# Side-chain replacements in a minibinder against a DUF86 domain-containing protein

Target, a DUF86 domain-containing protein: MVLRPETIRERLRELDRVLEELSRYRDHSADEIEESLSLRWTIERGLIAAANLVFGIADHILGSFGIYSETYEEGLRLMKEKGVISPGLYLRLRGFGGFRNVLVHEYMRVDIPLLRQNFLKALKVLPEFAREVDEWLKLREN

Starting binder: MSRKEKVRELMEAVAAFIEAAYYVMGEEGEDEIEEFEDEFEDAAFNTDDPDERIELLAEILKRVKRLIRDYVKKKQ

A model of the two together, with the target as the first chain:
Amino acid sequence: MVLRPETIRERLRELDRVLEELSRYRDHSADEIEESLSLRWTIERGLIAAANLVFGIADHILGSFGIYSETYEEGLRLMKEKGVISPGLYLRLRGFGGFRNVLVHEYMRVDIPLLRQNFLKALKVLPEFAREVDEWLKLREN
Amino acid sequence: MSRKEKVRELMEAVAAFIEAAYYVMGEEGEDEIEEFEDEFEDAAFNTDDPDERIELLAEILKRVKRLIRDYVKKKQ
Repeated sequence: MVLRPETIRERLRELDRVLEELSRYRDHSADEIEESLSLRWTIERGLIAAANLVFGIADHILGSFGIYSETYEEGLRLMKEKGVISPGLYLRLRGFGGFRNVLVHEYMRVDIPLLRQNFLKALKVLPEFAREVDEWLKLREN
Repeated sequence: MSRKEKVRELMEAVAAFIEAAYYVMGEEGEDEIEEFEDEFEDAAFNTDDPDERIELLAEILKRVKRLIRDYVKKKQ
């Protein structure tokens, strides 16, 4: 597979838009999220969308190296090993794939405090992912 | 649901929550989470009796969820 920087940049812009929308809900308490099904669904769906963008970007980049990852977490580790993301960012992202799986699967319910904690962390860490991928792309363009 | 399918679902759930624990707890939880990883691998791959495997995986799942919940409560 050939690396397509424009495709990655489009997905990074979409990730920024998703994170911007999610940030509007940053100040809601766990009690408010528990009491409003629409607020909970908005946060959960937004986090799933953000995760799909992150892992879609990872899959594309790894595919350009001829690499297929079987799990989200393997993909994150391989992104670090290939130097696309820093070791420090990898440590902060480690487990995000497992959290995405918890959100998607009905038998893996997560309580609202856990949802909120993960939501707030994603708002801090996912912009770092976007920055490091963008920096990696610039280096490869010369 | 078959025993084979139940084992698969429990293994997926345990793996997902161990990963979620790393995400939430970071370095603070590393030693405890590594112990859960060891327990998970032993139950998943070194336990021959399927009824025992299901019981062990379900117990690990409960304990990992408890670990995460307790950590999040302390941070509130």

All structures and effects described here were predicted by computation, and none was measured in the lab.

1. The mutant p.Ala16Leu + p.Tyr23Leu + p.Ile68Val + p.Gln76Lys was a far poorer predicted binder than the starting design, which remained the template (the best design so far). On the binder's first helix, Tyr23 had nestled among target residues including Phe96, Phe99 and Lys121. The mutant could not be placed reliably on the target. Losing the aromatic ring may have contributed, but its effect was not isolated.

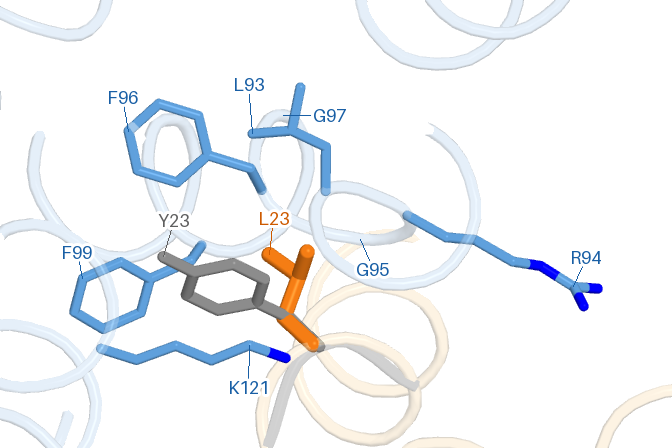
The p.Tyr23Leu replacement overlaid on the template's pose, with the old side chain in gray, the new in orange, and target residues including Phe96, Phe99 and Lys121 in blue. Dashes in these pictures mark polar contacts in a single prediction; the description keeps to bonds found in a majority of the models.

2. The pair p.Phe17Arg + p.Arg69Lys was expected to hurt. Binder Phe17 had rested against the target's Val102 and Met108, while Arg69, on the binder's third helix, formed a salt bridge with target Asp111. No dependable complex emerged, perhaps because a charge suited that greasy patch poorly or the shorter lysine paired less well.

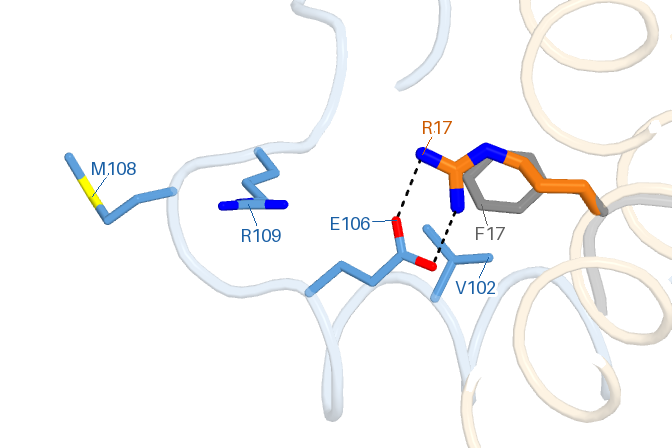
The p.Phe17Arg replacement beside target Val102, Glu106, Met108 and Arg109.

3. Combining p.Ala13Met + p.Ala16Arg + p.Glu19Arg + p.Glu37Thr was predicted to be very damaging. Both binder alanines had touched target Met108, and binder Glu19 had hydrogen-bonded to the backbone of target Gly98. Glu37, on the binder's second helix, had no steady contact. The mutant's placement was uncertain, and long side chains may have crowded a close-fitting surface.

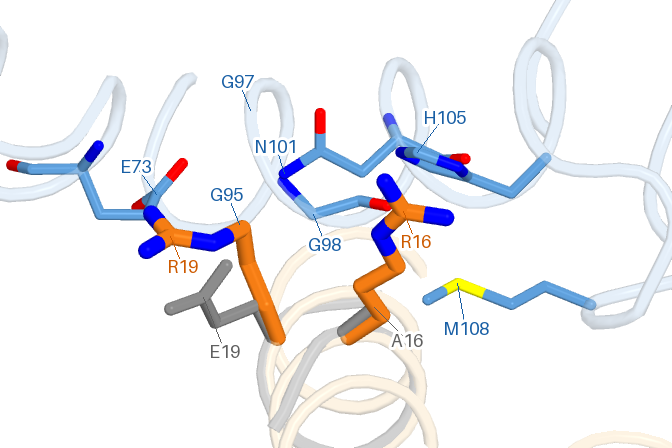
The p.Glu19Arg and p.Ala16Arg replacements overlaid on the template's pose near target Glu73, Gly98 and Met108.

4. With p.Glu19Arg + p.Ala20Thr + p.Tyr22Arg + p.Glu37Gln, the design was a poorer predicted binder. Binder Glu19 had sat near the like-charged target Glu73, so arginine might seem attractive there. However, the same mutant enlarged binder Ala20 beside target Phe99 and put a positive charge where binder Tyr22 had met target Arg94. No trustworthy pose was available to show what mattered.

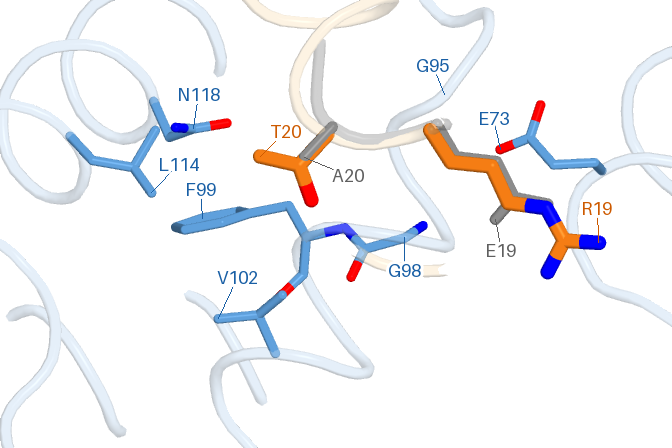
The p.Glu19Arg and p.Ala20Thr replacements with target Glu73, Gly98 and Phe99.

5. The replacements p.Phe17Leu + p.Arg69Met were predicted to be damaging. Leucine kept binder position 17 hydrophobic, but methionine could not reproduce the salt bridge to target Asp111. That loss is a plausible cause, though the new contacts were unresolved.

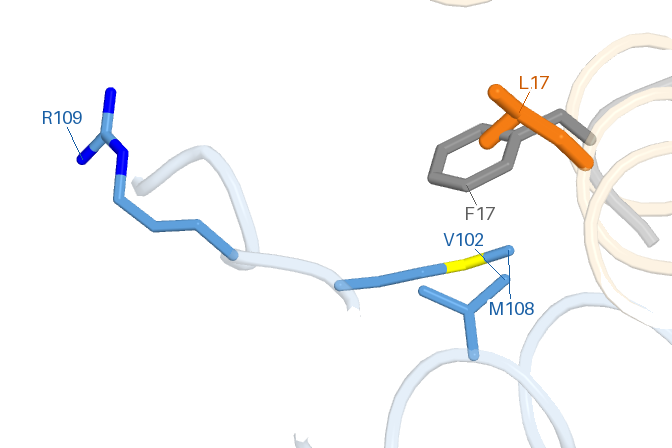
The p.Phe17Leu replacement near target Val102, Met108 and Arg109.

6. The set p.Glu12Arg + p.Ala16Phe + p.Phe17Asn + p.Glu19Ser was expected to hurt badly. It removed the binder glutamates that had hydrogen-bonded to target Tyr107 and Gly98, put a bulky ring at the small position 16, and made position 17 polar. No convincing arrangement was found, and no single replacement could be blamed.

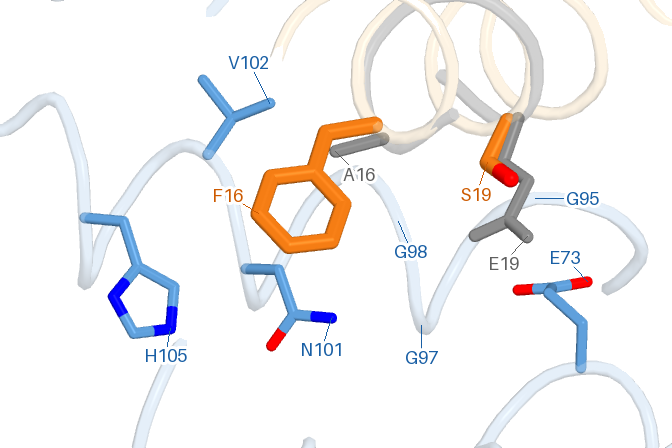
The p.Glu19Ser and p.Ala16Phe replacements with target Glu73, Gly98 and Val102.

7. The mutant p.Glu12Asp + p.Phe17Tyr + p.Ala20Lys + p.Tyr23Trp was a much poorer predicted binder. Binder Ala20 and Tyr23 had both lain against target Phe99. A charged lysine and a larger ring may have been hard to fit there, although the mutant's pose was too uncertain to tell.

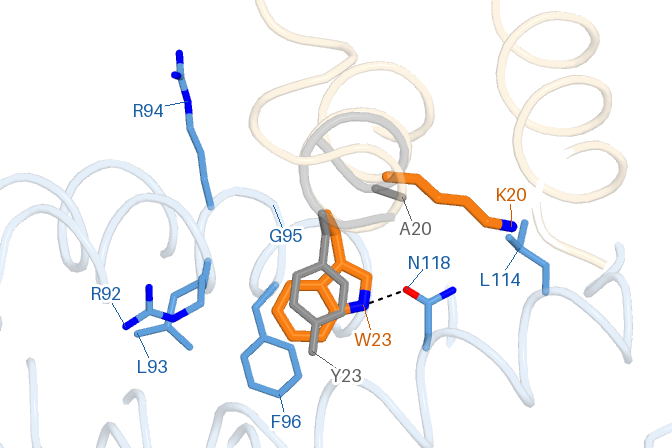
The p.Tyr23Trp and p.Ala20Lys replacements among target Arg94, Phe96, Leu114 and Asn118.

8. Together, p.Ala16Leu + p.Val72Ala were expected to hurt. Binder Ala16 had fitted against target Gly98 and Met108, and binder Val72 against target Pro113. The complex became ill-defined, possibly from too much bulk at the first site or too little at the second.

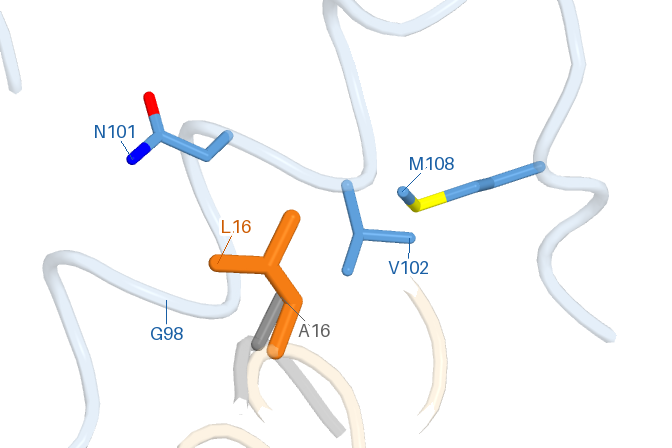
The p.Ala16Leu replacement beside target Gly98, Asn101, Val102 and Met108.

9. The pair p.Phe17Tyr + p.Ile68Arg was predicted to be severely damaging. Binder Ile68 had made a hydrophobic contact with target Leu114, as binder Phe17 had with target Val102. Adding a charge and a hydroxyl may have disturbed these contacts, but there was no reliable structure to confirm it.

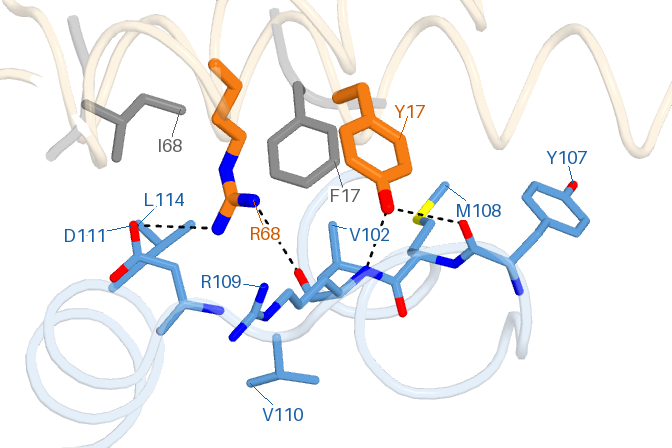
The p.Phe17Tyr and p.Ile68Arg replacements with target Val102, Met108, Asp111 and Leu114.

10. Introducing p.Glu19His + p.Tyr22Met + p.Tyr23Ser + p.Gln76Leu gave a far poorer predicted binder. The binder's neighbouring tyrosines had covered the target loop at Arg94 and Gly95, whereas its terminal Gln76 only grazed target Pro113. Stripping away both rings could explain why the mutant found no clear position.

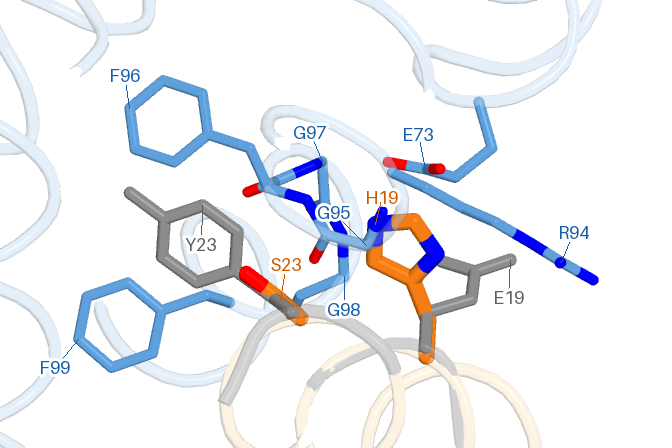
The p.Tyr23Ser and p.Glu19His replacements overlaid on the template's pose near target Glu73, Arg94 and Phe99.

11. The combination p.Glu9Ala + p.Glu12Tyr + p.Glu19Asp + p.Tyr22Ser was expected to hurt greatly. Binder Glu9 and Glu12 had engaged target Tyr107. The new contacts could not be assigned, but aspartate may have fallen short of target Gly98, and serine would offer target Arg94 little surface.

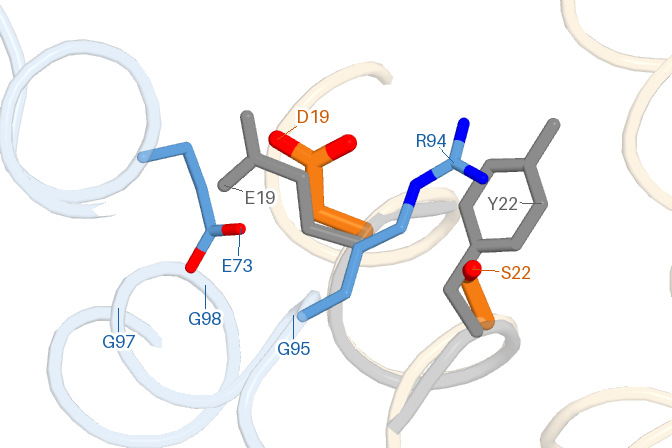
The p.Glu19Asp and p.Tyr22Ser replacements overlaid on the template's pose near target Glu73, Arg94 and Gly98.

12. The pair p.Phe17Asn + p.Ala20Gln was predicted to be highly advantageous, and this mutant became the template. Binder Asn17 traded the old hydrophobic contacts for a hydrogen bond to target Glu106. Binder Gln20 kept alanine's contact with target Phe99, extended to the target's Val102 and Leu114, and hydrogen-bonded to its Asn118. Elsewhere, binder Lys65 gained a salt bridge to target Glu106, and binder Val24 met target Gln117. Glutamine may have filled space that alanine left empty, taking over Val102 from the departed ring. Asn17 had also appeared in mutant 6, so it did not guarantee a gain, and neither replacement can take sole credit.

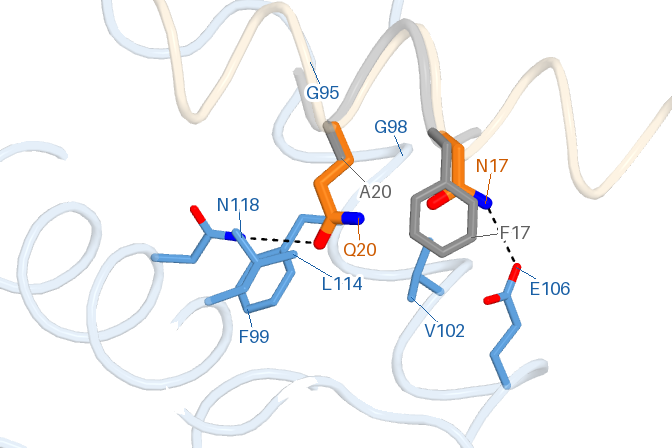
The p.Ala20Gln and p.Phe17Asn replacements with target Phe99, Val102, Glu106, Leu114 and Asn118.

13. On the new template, p.Ala13Val + p.Lys65Phe made a poorer predicted binder. Binder Val13 reached target Tyr107, and binder Phe65 leaned against target Met108 and Asp111. However, target Glu106 lost both its salt bridge to binder Lys65 and its hydrogen bond to binder Asn17. The added nonpolar surface apparently did not make up for those polar partners.

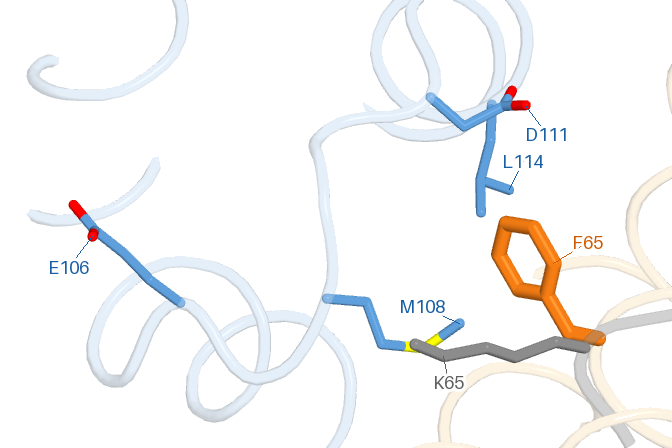
The p.Lys65Phe replacement near target Glu106, Met108, Asp111 and Leu114.

14. The replacements p.Val72Gln + p.Gln76Ser were expected to hurt. Binder Gln72 kept valine's contacts with target Pro113 and Leu114 and added a hydrogen bond to the Pro113 backbone, while binder Ser76 made no lasting contact. Meanwhile, binder Gln20 lost touch with target Leu114, and binder Val24 with target Gln117. A local gain may have come at the expense of the first helix's fit.

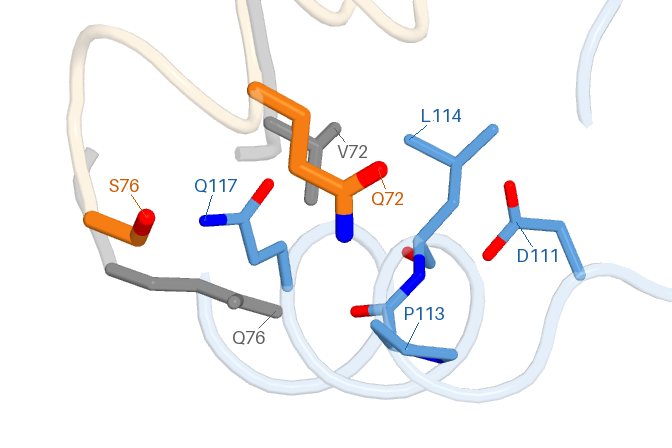
The p.Val72Gln and p.Gln76Ser replacements beside target Pro113, Leu114 and Gln117.

15. Combining p.Ala13Asn + p.Val24Gln was predicted to be strongly damaging. Binder Ala13 had only brushed target Glu106, but binder Val24 had sat against target Leu114 and Gln117. Glutamine may have been too long for that spot, though the mutant could not be positioned with confidence.

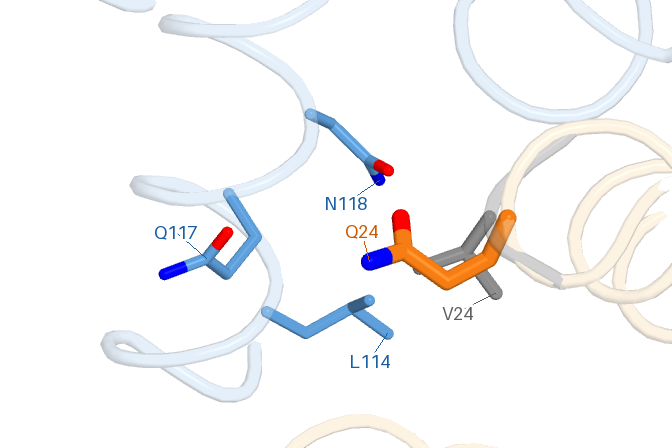
The p.Val24Gln replacement with target Leu114, Gln117 and Asn118.

16. The mutant p.Ala16Ser + p.Val24Thr + p.Lys65Arg + p.Lys74Arg was a better predicted binder and became the template. Binder Thr24, similar in shape to valine, stayed against target Leu114 and added a hydrogen bond to target Asn118. Binder Arg65 preserved the salt bridge to target Glu106 and lay along target Arg109 despite their like charges. Binder Ser16 only skimmed the target, and Arg74 had no steady contact. There were losses too: binder Gln20 gave up target Leu114 and its bond to Asn118, and binder Tyr23 no longer pressed against target Arg94. The new contacts at positions 24 and 65 may have outweighed these, but neither was tested alone.

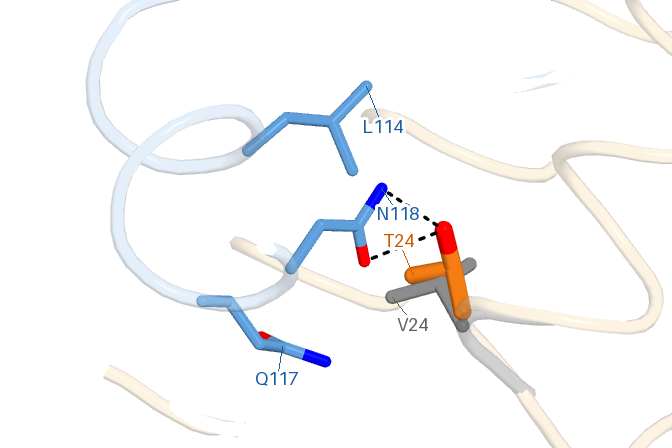
The p.Val24Thr replacement with target Leu114, Gln117 and Asn118.

17. The set p.Ser16Glu + p.Arg65Gln + p.Tyr71Leu + p.Val72Glu was expected to hurt severely. It removed the binder charge paired with target Glu106 and introduced acids near target Gly98 and the nonpolar Pro113 and Leu114. Binder Tyr71 had made only a glancing contact with target Gln117. No credible pose remained, and any of the charge changes could have contributed.

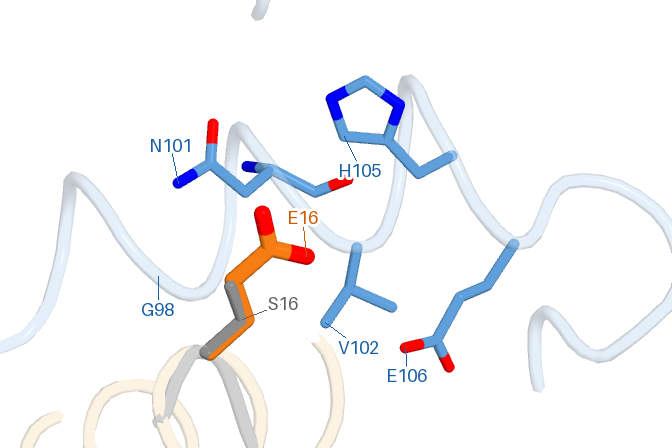
The p.Ser16Glu replacement overlaid on the template's pose near target Gly98, Asn101, Val102 and Glu106.

The best design overall was mutant 16, carrying p.Ala16Ser + p.Phe17Asn + p.Ala20Gln + p.Val24Thr + p.Lys65Arg + p.Lys74Arg. It was a far better predicted binder than the starting design, with a confidently modelled interface.

Final binder: MSRKEKVRELMEAVASNIEQAYYTMGEEGEDEIEEFEDEFEDAAFNTDDPDERIELLAEILKRVRRLIRDYVKRKQ

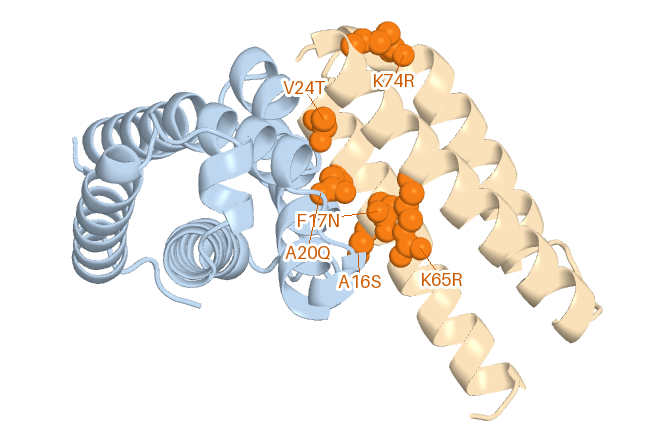
The whole final complex, with the target in pale blue, the binder in pale orange, and side chains that differ from the start as orange spheres.

On the binder's first helix, the predictions favored aromatic rings at Tyr22 and Tyr23, covering the target's Arg94 loop and nearby Phe96 and Phe99, with binder Glu19 bonding to the target's Gly98 backbone. They also favored neutral polar side chains of suitable length: Asn17 for target Glu106, Gln20 across target Phe99 and Val102, and a compact Thr24 for target Leu114 and Asn118. On the third helix, they favored positive charges at 65 and 69, facing target Glu106 and Asp111, and hydrophobic Ile68 and Val72 against the target's Pro113 and Leu114 patch.

The predictions argued against large side chains at binder position 16, a long one at 24, charged or polar ones at 68 and 72, and giving up Glu19, the interface tyrosines or either salt bridge. Because every mutant carried several replacements, these preferences are inferences from combinations. A new contact was worth judging alongside whatever the rest of the modelled interface lost.